The target was a bacterial cupin domain-containing protein.

Target sequence: MTAGTSSSVFLDVASEVEIPEEGTLTRVLYRDDQIRVVVFAFDEGQELTDHTAAVPAIVQVISGRIRLDLDGDPVELEPGSWVRMEANLTHAVLALEPSVMLLTLLRSA

Starting nanobody, numbered sequentially along the chain: EVQLLESGGGEVQPGGSLRLSCAASGFTLGDYSMSWYRQAPGKQREWVSHIFRGGDTYYAESVKGRFTISRDNAKNTLYLQMSSLRAEDTAVYYCARAILDDDGVTHVWGQGTLVTVKP

Co-folded model of the target and the binder:
Amino acid sequence: MTAGTSSSVFLDVASEVEIPEEGTLTRVLYRDDQIRVVVFAFDEGQELTDHTAAVPAIVQVISGRIRLDLDGDPVELEPGSWVRMEANLTHAVLALEPSVMLLTLLRSA
Amino acid sequence: EVQLLESGGGEVQPGGSLRLSCAASGFTLGDYSMSWYRQAPGKQREWVSHIFRGGDTYYAESVKGRFTISRDNAKNTLYLQMSSLRAEDTAVYYCARAILDDDGVTHVWGQGTLVTVKP
């Protein structure tokens, strides 16, 4: 088997979405057998109530400011933040201002 | 079945106070982050306030200092205490939680309760 290498490049992740008025937009930016990358665009006050993911995940804020509650351990995230969550960790999200958040799901091997 | 039922709305004079209630059934309210939203005539629904499972609270700038979100887990009920009400607070108020599923974000809404602040 000839191993073909390829890459996917997103030079400006925030440009892949527009923040909707009074809403949340999600877009799958990339997926393969190893990862799924989703961009969330939240207007101020948009939220995701307490939930879990079946796989580990990485959360990064691209723009804005987000409160992430990690099973009772809250953190406020700004651009440049990086958070790794173990599979099945209960978490909740609130956008404190219009925000773009990048979620990378780490699929199991 | 998950349901939310708002109550406590009505007519009030400027500067007055009201307490809205949101009775939850089909789930334990204290296990979830919850929000209040409102929709004024002719406008889009807007976020008002949020409470995290651990009790931390957040408010839209337009209501900060005048509204207080709280809950009573024994009664499975969310509250919004509103004070110093203004004409611009006239709206239908909704409690909600947003659920993430495979298709994106879906809200569970109540029916809404109308608050009218007289001019």

All structures and effects on binding below were computed rather than measured, and may be mistaken.

The first variant carried Tyr32Pro in the nanobody's CDR1, where tyrosine rested against target Thr49. It scored below the starting design, which remained the reference, the best design so far. No reliable bound arrangement emerged. Proline removes the aromatic ring and restricts the backbone, which may have disturbed the hydrogen bonds from neighbouring binder Ser33 to target Thr49 and Asp50.

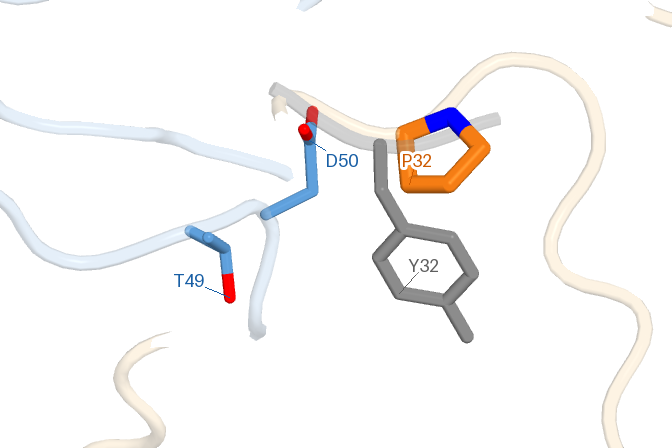
Tyr32Pro beside target Thr49 and Asp50, with the old side chain gray, the new one orange and target residues blue. Throughout, dashed lines are the polar contacts of just the one model drawn; some don't hold up in repeat predictions, and the text doesn't count them.

In CDR2, Arg53Ser replaced an arginine that lay against target Asp50 and formed salt bridges with Asp50 and Asp71. This variant scored below the reference and could not be placed with confidence. A short, neutral serine was probably a poor partner for this acidic patch.

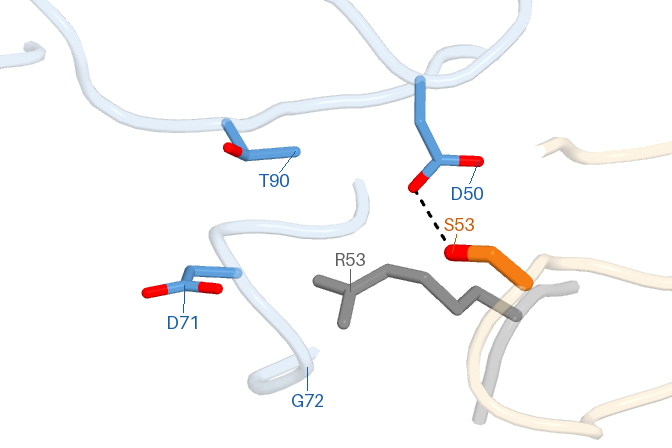
Arg53Ser with target Asp50, Asp71, Gly72 and Thr90.

Asp102Pro changed a CDR3 residue that only grazed target Arg36. It scored below the reference, and its position on the target was uncertain. So slight a contact explains little, though proline may have bent the loop unfavourably.

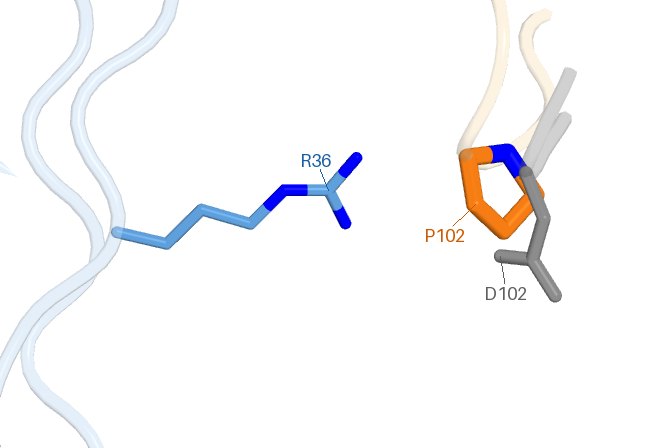
Asp102Pro laid onto the reference's pose, near target Arg36.

Back in CDR1, Asp31His exchanged an aspartate in marginal contact with target Asp50. The result came in below the reference, without a dependable model of the complex. The contacts did not explain the drop.

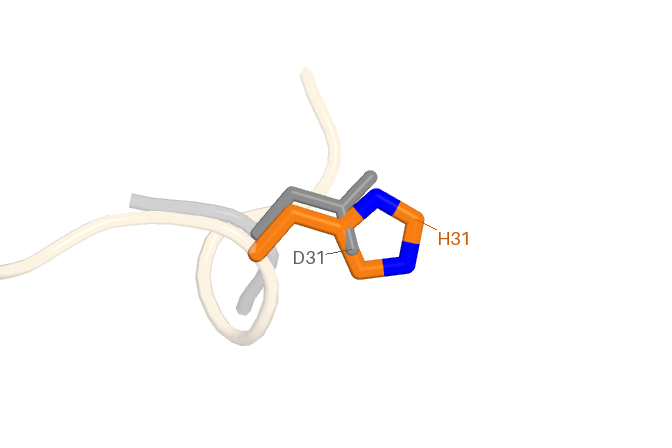
Asp31His, with no target residue close enough to be drawn.

Arg53Gly removed the binder side chain that paired with target Asp50 and Asp71. The variant scored below the reference, and its placement was unresolved. Serine and glycine both lack arginine's reach and positive charge, suggesting that the salt bridges mattered.

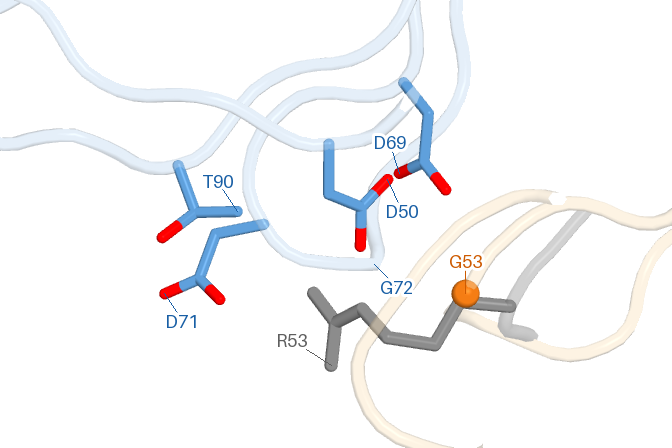
Arg53Gly with target Asp50, Asp69, Asp71, Gly72 and Thr90.

Further along CDR2, Asp56Pro replaced an aspartate that leaned on target Arg67 and formed a salt bridge with it. It scored about level with the reference and was not kept. Proline only brushed target Pro74. The salt bridge was apparently dispensable here, perhaps because a stiffer loop made up for it.

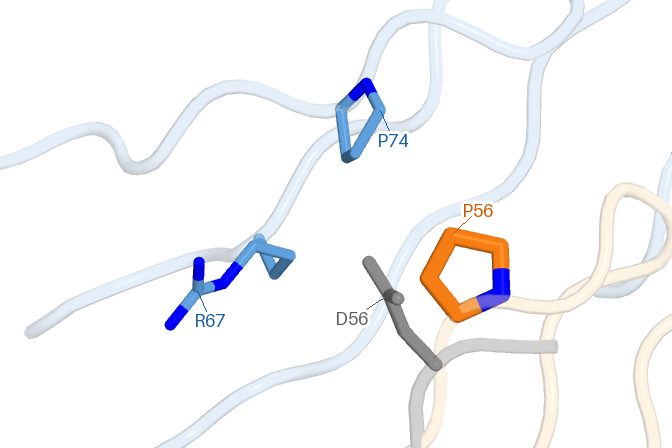
Asp56Pro with target Arg67 and Pro74.

Ala98His altered a CDR3 residue that nestled against target Glu47 and made backbone hydrogen bonds with Glu47 and Thr49. This substitution scored below the reference and yielded no convincing complex. With the chains so close together, there may have been too little room for a histidine ring.

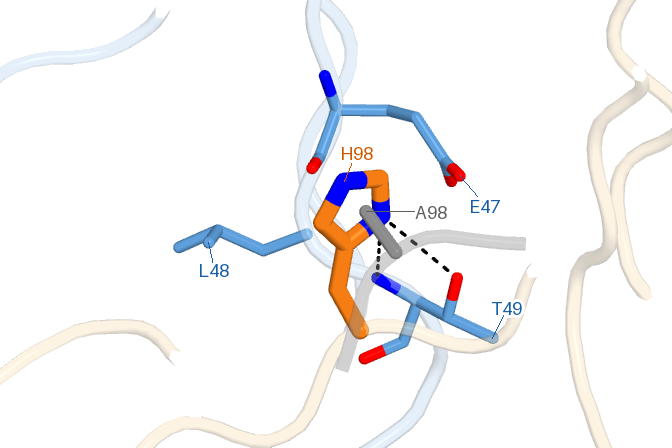
Ala98His with target Glu47, Leu48 and Thr49.

At the far end of CDR3, His107Tyr changed a residue that just reached target Gln46. It scored below the reference. How it sat on the target was unclear, so a poor fit for the larger ring is only a possible explanation.

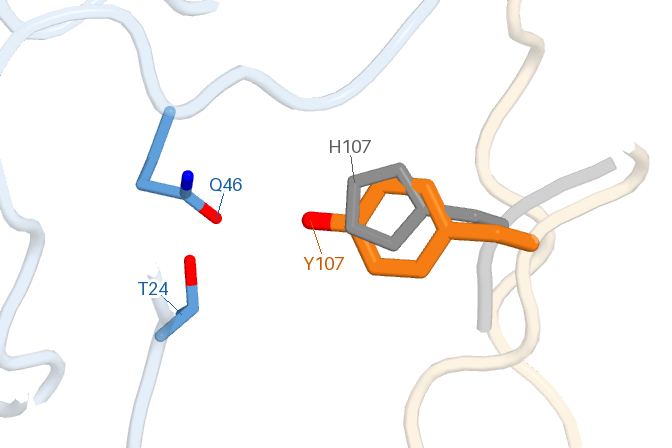
His107Tyr overlaid on the reference's pose, with target Thr24 and Gln46.

Asp56Ser put a small polar residue in place of the binder aspartate paired with target Arg67. The variant fell below the reference, with no trustworthy placement. Proline had given up the same charge at no clear cost, so charge alone could not account for this. Serine may have lost the salt bridge without offering any rigidity in return.

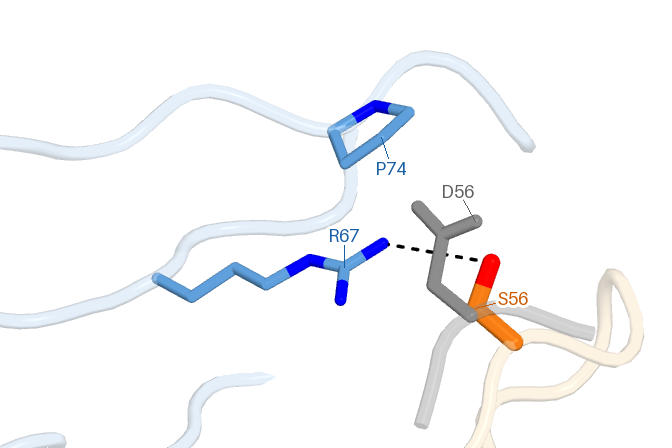
Asp56Ser with target Arg67 and Pro74.

Gly104Ile added a branched side chain to CDR3, where glycine had lightly touched target Thr26. It scored far above the reference and took its place. The isoleucine itself made no consistent contact with the target. Instead, neighbouring binder Asp103 gained a backbone hydrogen bond to target Thr26 and a salt bridge with target Arg36. Replacing a flexible glycine probably favoured a loop shape that presented the aspartate to those strands.

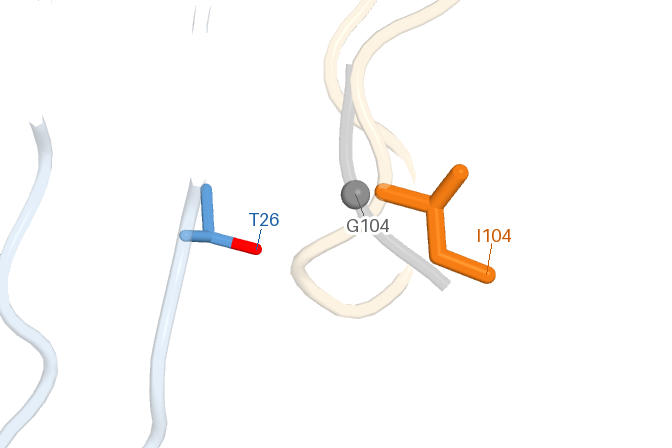
Gly104Ile beside target Thr26.

On this background, Phe52Gly removed a CDR2 ring that lay across target Arg67, Asp69, Ala92, Val93 and Leu94. The variant scored far below the reference, and no bound arrangement was credible. Glycine likely left a gap over this broad strand surface and may also have loosened the loop.

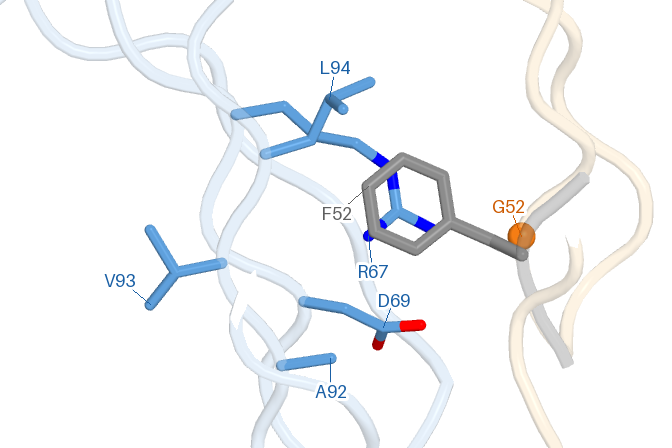
Phe52Gly with target Arg67, Asp69, Ala92, Val93 and Leu94.

Leu100Phe enlarged a CDR3 side chain that sat against target Phe40, Leu48 and His51. Scoring above the reference, it was carried forward with Gly104Ile. Phenylalanine kept the contacts with target Phe40 and Leu48 and traded His51 for Leu103, so the ring plausibly filled this hydrophobic patch better. Elsewhere, binder Tyr32, Glu46 and Asp56 settled against target Asp50, Glu22 and Arg67 respectively, while binder Trp47 lost its contact with target Leu94.

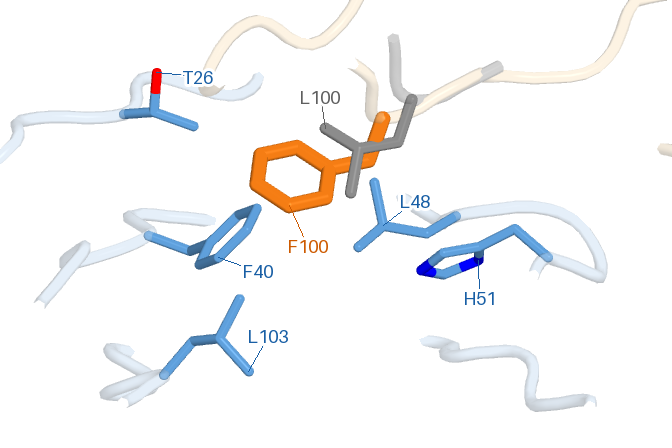
Leu100Phe with target Thr26, Phe40, Leu48, His51 and Leu103.

His107Lys revisited the binder histidine that skimmed target Gln46. This variant scored above the reference and replaced it, keeping the earlier two substitutions. Lysine formed a hydrogen bond to Gln46, and binder Gln44 came to rest on target Glu21. A flexible chain tipped with an amine probably reached the glutamine more easily than the ring of histidine or tyrosine could. Its positive charge may also have suited this generally acidic face of the target.

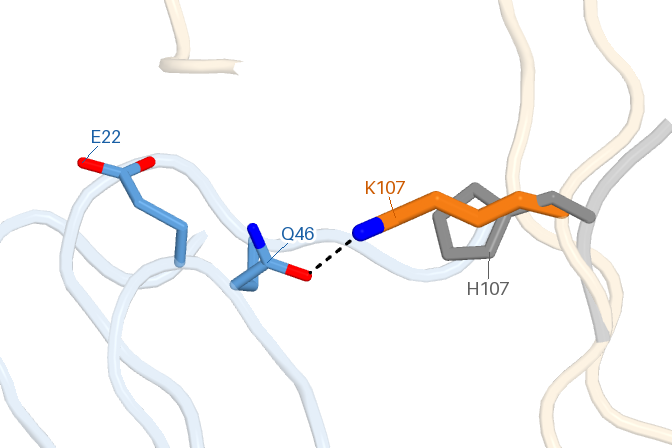
His107Lys with target Glu22 and Gln46.

Val105Trp changed a CDR3 valine tucked against target Thr24, Phe40 and Leu48. It landed far below the reference and could not be positioned reliably. Binder Phe100 already occupied part of the same patch, so tryptophan was probably too bulky to fit beside it.

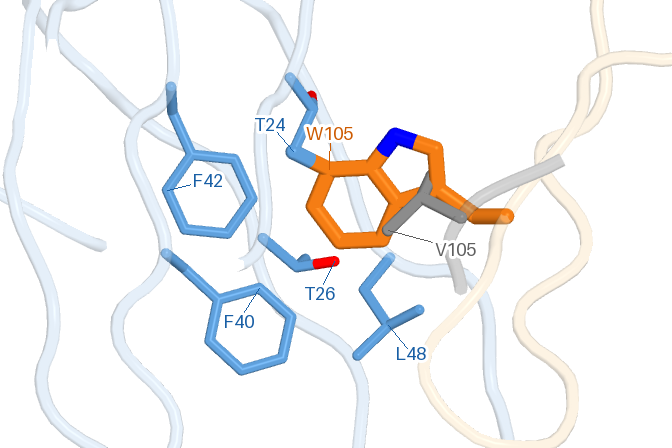
Val105Trp with target Thr24, Thr26, Phe40, Phe42 and Leu48.

In CDR2, Tyr58Ala trimmed a tyrosine that hydrogen-bonded to target Arg67 and covered Arg67, Leu94 and Leu96. The variant scored about even with the reference, and tyrosine was retained. Alanine scarcely reached those residues, but other contacts appeared. Binder Arg45 and Thr57 made backbone hydrogen bonds to target Glu22 and Arg67 respectively, and binder Asp56 met target Pro74. These adjustments may have offset the missing ring.

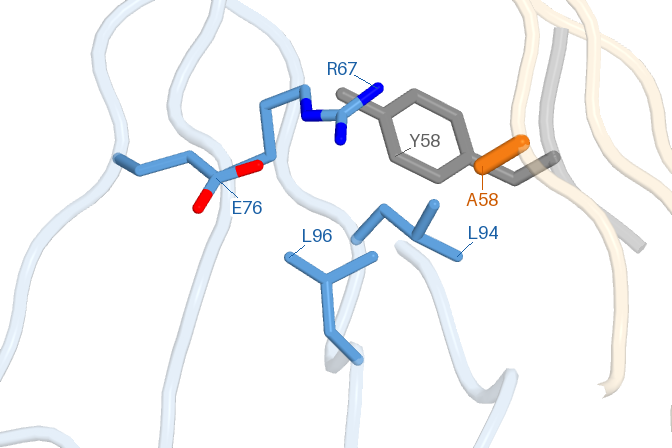
Tyr58Ala with target Arg67, Glu76, Leu94 and Leu96.

Ala98Gly took the methyl group from the binder alanine that rested on target Glu47 and made backbone hydrogen bonds with Glu47 and Thr49. It scored below the reference. The hydrogen bonds survived, and binder Lys107 even gained a salt bridge with target Glu47, but position 98 no longer packed against that residue. Together with the histidine result, this suggested that alanine was small enough to fit while supplying packing and backbone restraint that glycine lacked.

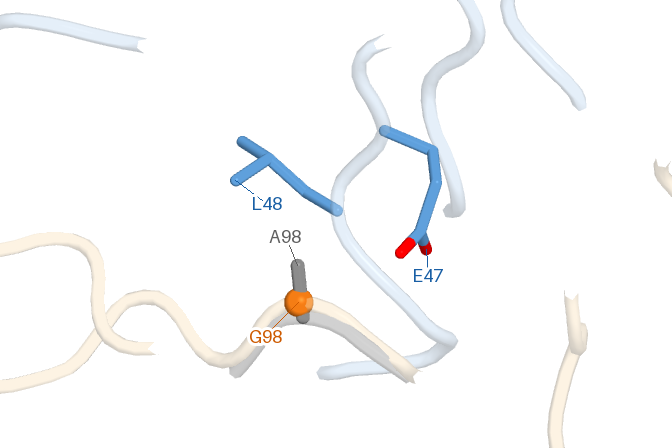
Ala98Gly with target Glu47 and Leu48.

The best design overall was Leu100Phe+Gly104Ile+His107Lys. It scored far above the start, and its interface was predicted with confidence.

Its sequence: EVQLLESGGGEVQPGGSLRLSCAASGFTLGDYSMSWYRQAPGKQREWVSHIFRGGDTYYAESVKGRFTISRDNAKNTLYLQMSSLRAEDTAVYYCARAIFDDDIVTKVWGQGTLVTVKP

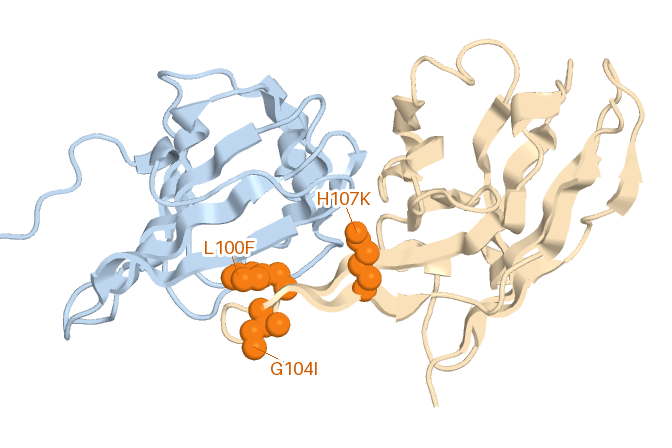
The whole final complex, with the target pale blue, the binder pale orange and the side chains of Leu100Phe+Gly104Ile+His107Lys as orange spheres.

Against this target, the predictions favoured a closely fitted CDR3. The target's hydrophobic patch around Phe40 and Leu48 was best served by an aromatic ring at binder position 100 and a compact valine at 105. Alanine suited binder position 98, beside target Glu47 and Thr49, and lysine at 107 supplied a hydrogen bond to target Gln46. Isoleucine was strongly preferred to glycine at binder position 104, apparently because it helped binder Asp103 engage target Thr26 and Arg36.

Outside CDR3, the predictions favoured keeping binder Phe52 spread over the target strands bearing Arg67 and Leu94, positively charged Arg53 facing target Asp50 and Asp71, and Tyr32 against target Thr49. Binder position 58 tolerated alanine, and 56 accepted proline but not serine. The binder changes to avoid were large side chains at 98 or 105, glycine at 52 or 98, small neutral residues at 53, proline at 32 or 102, histidine at 31 and tyrosine at 107.